Editing a minibinder against a viral tail completion protein

The target is a viral tail completion protein, with the sequence: MENNEYQWVSDFKVKIASYLKMKIPQSHPKAYVTDKSKDLSDPTFPTVYFHAMPFTETGQDLEARSVNGITASYQVDVITNKSQEEAEAIMSTVAGLFKRLRFQITSMPEFNNTSQDTYRSTARFRRTVGADDTL

The starting minibinder is: GLSLEEAKERLKDISEEVRDFVLKIFSLFDIEFDSELLDRIAEIAREMKREGKSENNDEILDEVYRALAEVLN

In silico complex, binder last:
Amino acid sequence: MENNEYQWVSDFKVKIASYLKMKIPQSHPKAYVTDKSKDLSDPTFPTVYFHAMPFTETGQDLEARSVNGITASYQVDVITNKSQEEAEAIMSTVAGLFKRLRFQITSMPEFNNTSQDTYRSTARFRRTVGADDTL
Amino acid sequence: GLSLEEAKERLKDISEEVRDFVLKIFSLFDIEFDSELLDRIAEIAREMKREGKSENNDEILDEVYRALAEVLN
């Protein structure tokens, strides 16, 4: 970051990543939760891959109630080799966690047919957040 | 709870990079520097080193996350 006023964005990303890595395995102990795309080249199953999409600065609200915040956006891909039902169950947990983090789902889970007996669910989540926000 | 310097001492056998990141998580989630929790994290790291798994910081952190999740609501 080029100035300290936005250091909180880096901290926010760490909070989200750490929260997901702490909470998803409580319901899905075998799930590997990662934000590193390289882990998809030889994945363990199930894998929960999350990544921050480019965050954008939000415009000032005319009522001055949400000023100079950041729109945080994440995409999550759940990938498993057992069944589409397992991918959906894990994604349901993920969506619940993002709801607790005050995100809104912006893209409903999509189901992809894959060759090689892999099953995938993909969803996107969005939240406007400022420096004063807590988890 | 322990001070930051006492917490660092309890985790001295973990690489500085991993130790500093773990302590940042404590701070970001307002987790108290409890001596039993810190000793548990140190033992996780020692156990993984004895198993030959210490080269991958991500594996160490995954086990640390499991321990921290127990104190997070």
């Amino acid at each position: 970051m080029e100035n300290n006023e936005y250091q909180w964005v880096s901290d926010f990303k760490v909070k989200i990543a750490s929260y997901l890595k702490m909470k998803i395995p409580q319901s899905h102990p075998k799930a590997y939760v990662t934000d590193k795309s390289k882990d998809l080249s030889d994945p363990t199953f199930p894998t929960v891959y999350f990544h921050a999409m480019p965050f954008t600065e939000t415009g000032q609200d005319l009522e001055a109630r949400s000023v100079n915040g950041i729109t945080a956006s994440y995409q999550v891909d759940v990938i498993t080799n057992k069944s589409q039902e397992e991918a959906e169950a894990i994604m349901s947990t993920v969506a619940g966690l993002f709801k607790r983090l005050r995100f809104q789902i912006t893209s409903m889970p999509e189901f992809n047919n894959t060759s090689q007996d892999t099953y995938r669910s993909t969803a996107r989540f969005r939240r406007t957040v400022g420096a004063d926000d807590t988890l | 709870g322990l001070s930051l310097e006492e917490a660092k001492e309890r985790l001295k056998d973990i690489s500085e990079e991993v130790r500093d990141f773990v302590l940042k998580i404590f701070s970001l989630f307002d987790i108290e520097f409890d001596s039993e929790l810190l000793d548990r994290i140190a033992e996780i790291a020692r156990e993984m080193k004895r198993e030959g798994k210490s080269e991958n910081n991500d594996e160490i952190l995954d086990e640390v996350y499991r321990a921290l999740a127990e104190v997070l609501n």

All structures here are computed rather than measured, and each change in binding reflects how a structure prediction model scores that variant's interface.

What does E36D do to the starting design, our first reference? Predicted affinity stays about the same. This position in the binder's third helix has no lasting contact with the target as either glutamate or aspartate, which probably explains why shortening it matters so little.

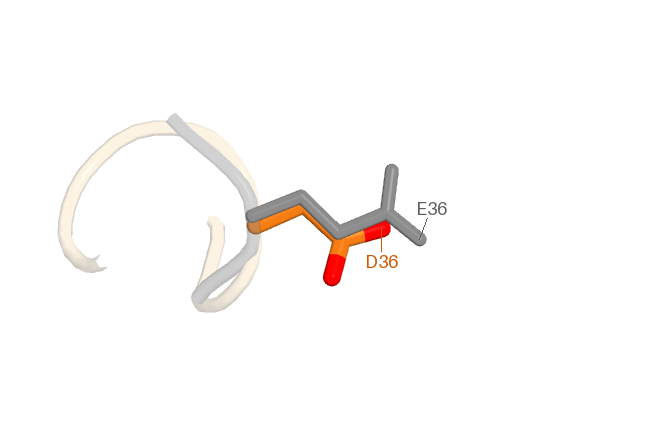
E36D, with the old side chain gray and the new one orange; target residues, blue in these close-ups, are too distant to appear here. The close-ups each come from a single predicted structure, whose polar contacts are dashed; the text follows the consensus of the predictions, so the two can differ.

How does Y65Q fare? Predicted affinity falls sharply. In the binder's fourth helix, Tyr65 lies against the target's Ser18, Lys21 and Met22 and hydrogen bonds to that serine. Glutamine only grazes the three, suggesting that a flexible polar side chain cannot replace the broad ring.

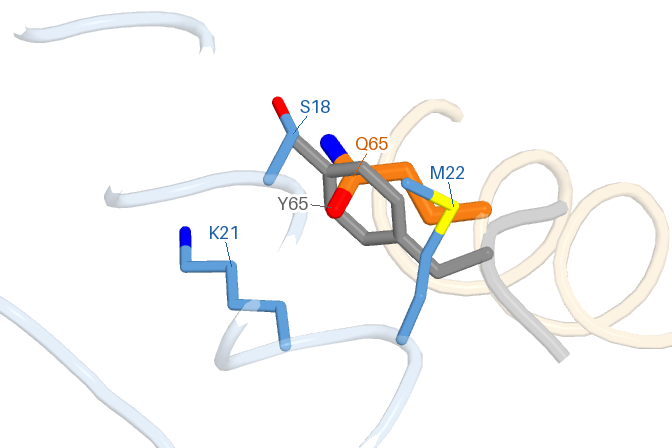
Y65Q beside target residues Ser18, Lys21 and Met22.

What about L68E/E70L, also in the fourth helix? The pair is far inferior by the score. In the reference, binder Leu68 brushes target Met22 and binder Glu70 brushes target Gln26, but the variant cannot be placed reliably. A charge near the greasy methionine may be costly, though neither edit is tested alone.

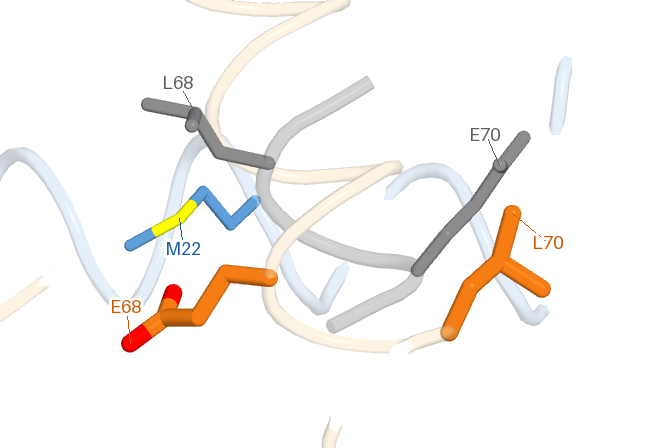
L68E/E70L overlaid on the reference pose, with target Met22.

What happens with Y65N? Predicted affinity falls steeply, and no dependable binding arrangement emerges. Asparagine is shorter even than glutamine, so it presumably cannot cover the target's Ser18, Lys21 and Met22 as tyrosine does.

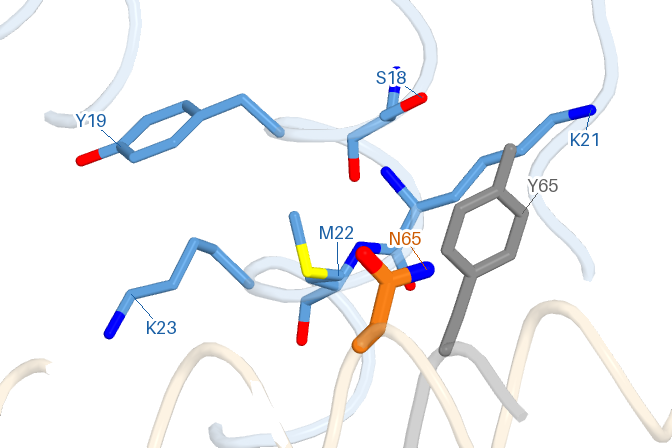
Y65N overlaid on the reference pose, with target Ser18, Tyr19, Lys21, Met22 and Lys23.

How does F21N/E70D compare? It is inferior by the score. The binder's second helix loses the hydrophobic contact between its Phe21 and target Val14, while binder Asp70 gains a hydrogen bond to target Gln26. Other contacts form with the target's Tyr19, Met22 and Lys23, but binder Phe29 and Tyr65 both let go of target Ser18. The losses seem to outweigh the gains, though the two edits' effects cannot be separated.

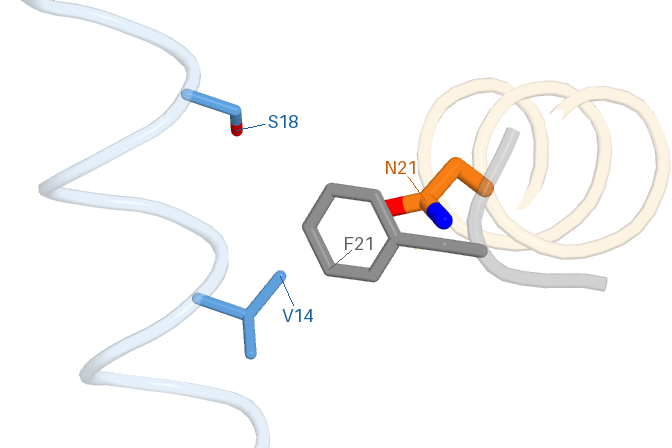
F21N beside target Val14 and Ser18.

Does the charge reversal D58K matter? Predicted affinity hardly moves. Asp58, in the binder's fourth helix, forms a salt bridge with target Lys36, whereas lysine rests against target Tyr32. Either the bridge contributes little or the new contact makes up for it.

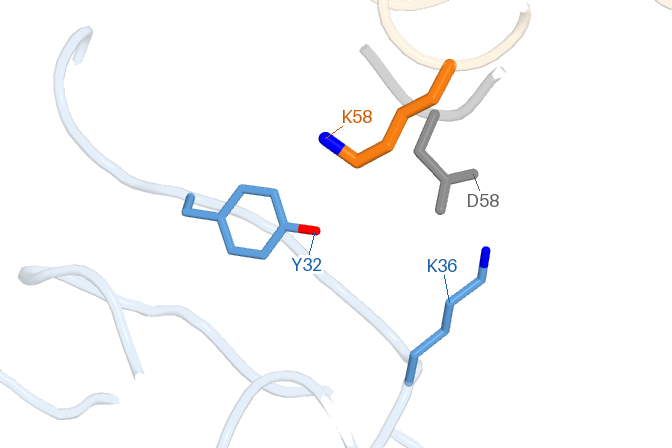
D58K with target Tyr32 and Lys36.

What comes of I25V/F29H, both in the second helix? Predicted affinity rises, and this variant becomes the reference. Binder Val25 settles against target Ser18, which isoleucine only skimmed. Binder His29 keeps phenylalanine's contacts with the target's Lys15, Tyr19 and Met22 and adds a hydrogen bond to Ser18. Binder Tyr65 gives up its own bond to that serine, and binder Leu68 closes onto target Met22. A polar ring plausibly suits this partly polar patch, although the gain belongs to the pair.

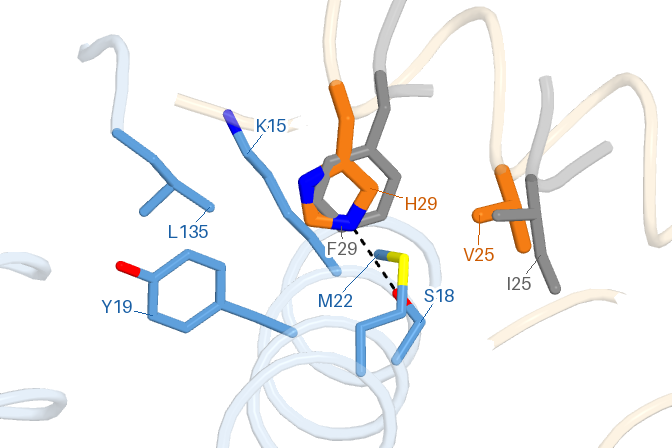
I25V/F29H among target Lys15, Ser18, Tyr19, Met22 and Leu135.

Where does H29V lead from there? It is far inferior by the score. Of histidine's four target partners, valine keeps only Met22, and binder Val25 loses its hold on target Ser18. New contacts appear elsewhere, but a short, branched side chain apparently cannot span the patch as a ring does.

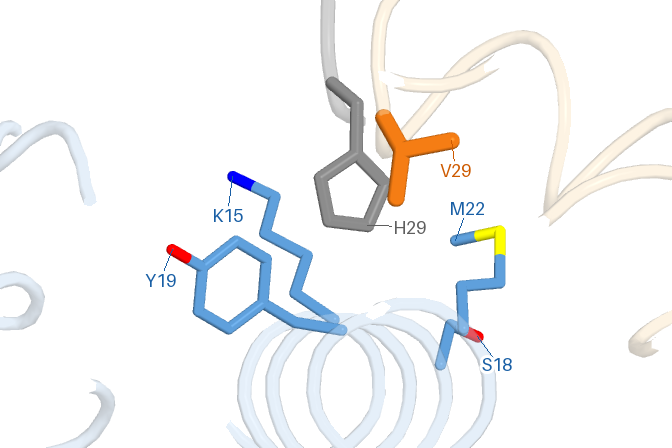
H29V with target Lys15, Ser18, Tyr19 and Met22.

How does Y65W/L68K turn out? Predicted affinity falls a long way, and the binder's placement becomes uncertain. Both original residues lean on target Met22. Tryptophan may be too bulky there, or lysine's charge unwelcome; this step cannot distinguish the two.

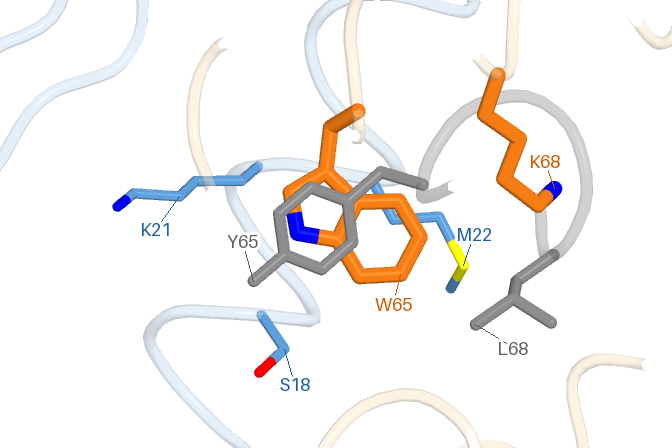
Y65W/L68K beside target Ser18, Lys21 and Met22.

And L68Y on its own? By the score, it is much inferior. Tyrosine still meets target Met22, and binder Val25 now does too, but binder Ala69 and Leu72 lose touch with it. The larger ring may be crowding its neighbours off the methionine.

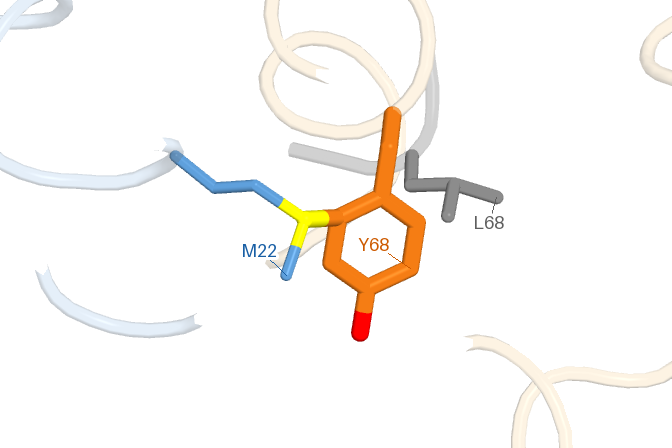
L68Y next to target Met22.

What is the effect of L28F/A69Y? Predicted affinity falls heavily, and it is unclear where the binder would sit. In the reference, Leu28 of the binder's second helix nestles among target Asp11, Val14 and Lys15, while Ala69 of its fourth sits against target Met22 and Gln26. Both also make backbone hydrogen bonds, so either site may be too tight for an aromatic ring.

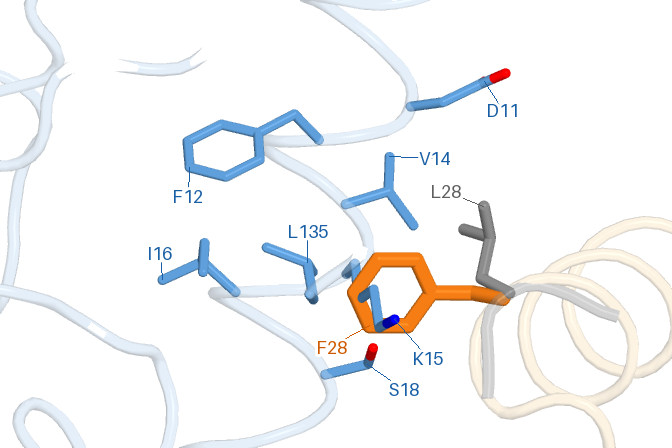
L28F overlaid on the reference pose, with target residues including Asp11, Val14 and Lys15.

What does K24D/H29W bring? The variant is far inferior by the score and finds no convincing position on the target. Lys24, in the binder's second helix, normally forms a salt bridge with target Asp11, so aspartate would set like charges together. Tryptophan may also overfill the space held by binder His29. Either could account for the result.

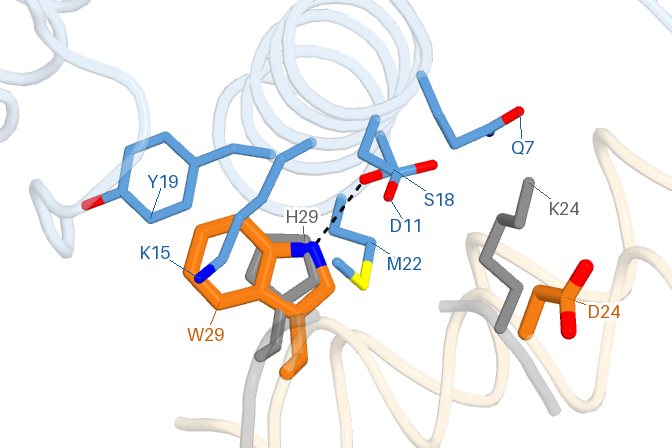
K24D/H29W with target Gln7, Asp11, Lys15, Ser18, Tyr19 and Met22.

How about D58Y/Y65V? There is a large fall in predicted affinity. Binder Tyr58 touches target Lys36 without the salt bridge, and binder Val65 reaches target Lys21 and Met22 but not Ser18. Binder Asp62 gains a bridge to target Lys21, while binder Leu68 and Leu72 part from target Met22 and Tyr19, respectively. Earlier single edits make the missing ring at position 65 the likelier cause.

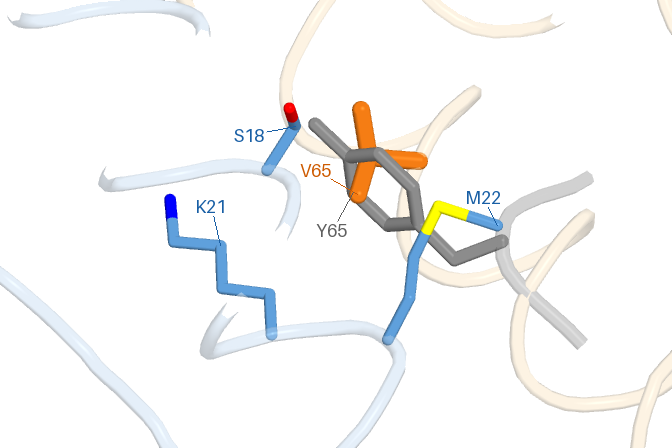
Y65V beside target Ser18, Lys21 and Met22.

What does K24G/L28F do? Predicted affinity falls sharply, and the modelled complex is unreliable. Glycine cannot form binder Lys24's salt bridge to target Asp11 and tends to destabilize helices, while phenylalanine may be too large for binder Leu28's place against target Val14 and Lys15. Both variants carrying L28F fare poorly, but each has a second edit that could be responsible.

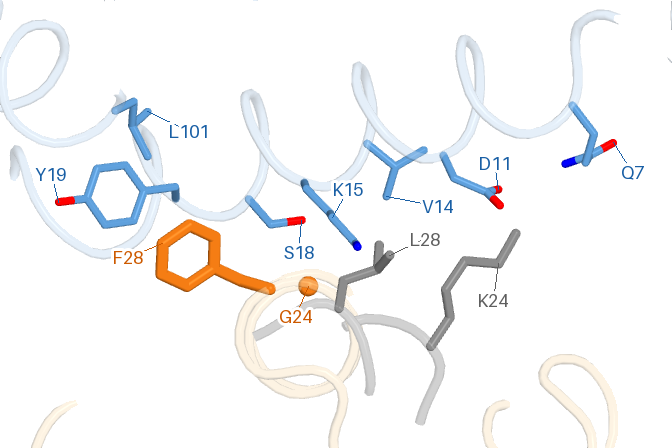
K24G/L28F with target residues including Asp11, Val14 and Lys15.

Does E70Q make a difference? It is about level with the reference by the score. Glutamate and glutamine both only brush target Gln26, so the charge appears to matter little.

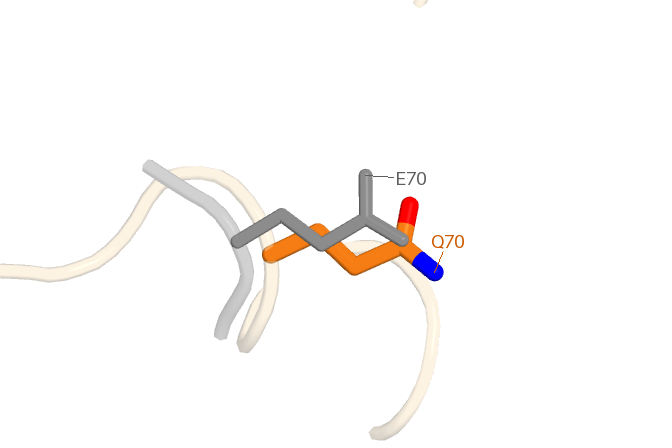
E70Q, with no target residue near enough to draw.

What follows from F21M/K24V? Predicted affinity falls substantially. The binder trades a ring resting on target Val14 and a salt bridge to target Asp11 for two glancing contacts with Val14. This probably loosens that end of the second helix, though each edit's share is unknown.

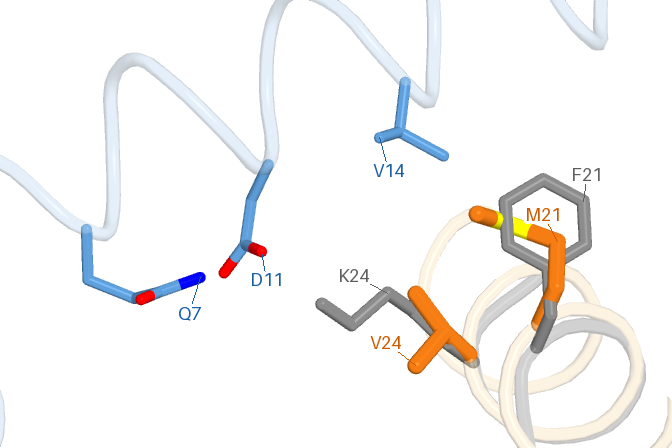
F21M/K24V beside target Gln7, Asp11 and Val14.

How does E70N compare? Predicted affinity is essentially unchanged. Like the longer glutamate, asparagine only skims target Gln26, as one might expect of a position at the rim of the interface.

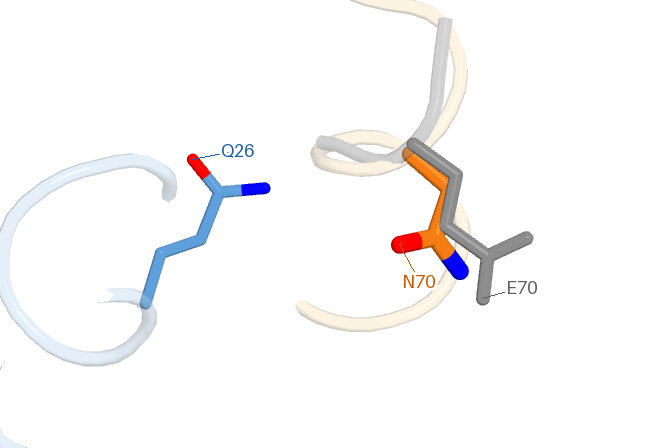
E70N next to target Gln26.

What comes of L72V, in the loop after the binder's fourth helix? It is superior by the score and becomes the reference. Leucine rests against target Tyr19, Met22 and Lys23. Valine keeps the first two contacts and meets Lys23 through a backbone hydrogen bond instead, while binder Asn73 gains a backbone hydrogen bond to target Tyr19. The smaller hydrophobic side chain may let the binder's tail settle closer.

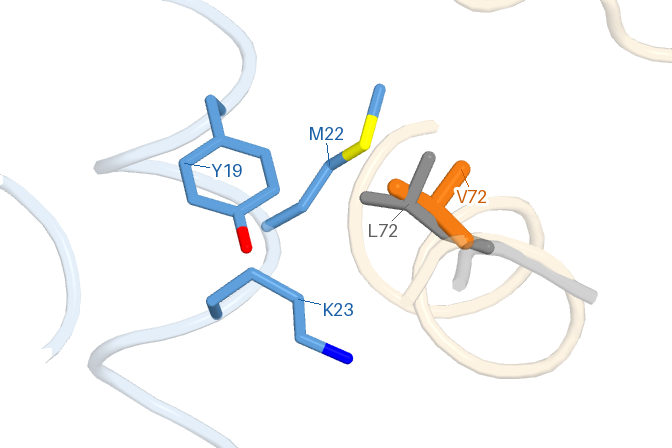
L72V with target Tyr19, Met22 and Lys23.

The best design overall carries I25V/F29H/L72V. It is superior to the start by the score, and its interface is predicted with confidence. Its sequence is: GLSLEEAKERLKDISEEVRDFVLKVFSLHDIEFDSELLDRIAEIAREMKREGKSENNDEILDEVYRALAEVVN

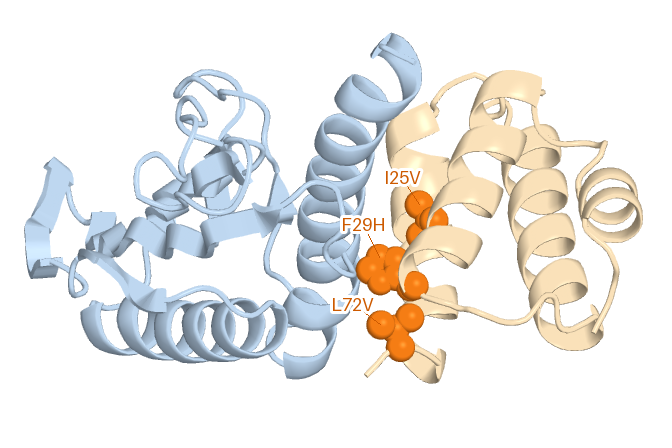
The whole final complex, with the target pale blue, the binder pale orange and the side chains changed by I25V/F29H/L72V as orange spheres.

What does this target want from a binder? The predictions favor two helices and a short tail gathered around the target's helical stretch from Asp11 to Gln26, especially Ser18 and Met22. Single edits point most clearly to four binder positions: a ring at 29, tyrosine at 65, leucine at 68 and a compact hydrophobic residue such as valine at 72. The favored ring at 29 is histidine, which hydrogen bonds to target Ser18, in company with binder Val25. Paired edits suggest, less firmly, keeping binder Phe21 and Leu28 against target Val14, binder Lys24 opposite target Asp11, and a small residue at binder position 69.

The predictions disfavor smaller, ringless side chains at binder positions 29 and 65 and a bulky ring at 68. Charges at 68, tryptophan at 29 or 65, and aromatic rings at 28 or 69 also look risky, though they appear only in pairs. Binder positions 36, 58 and 70 tolerate the single edits tried, with no predicted gain.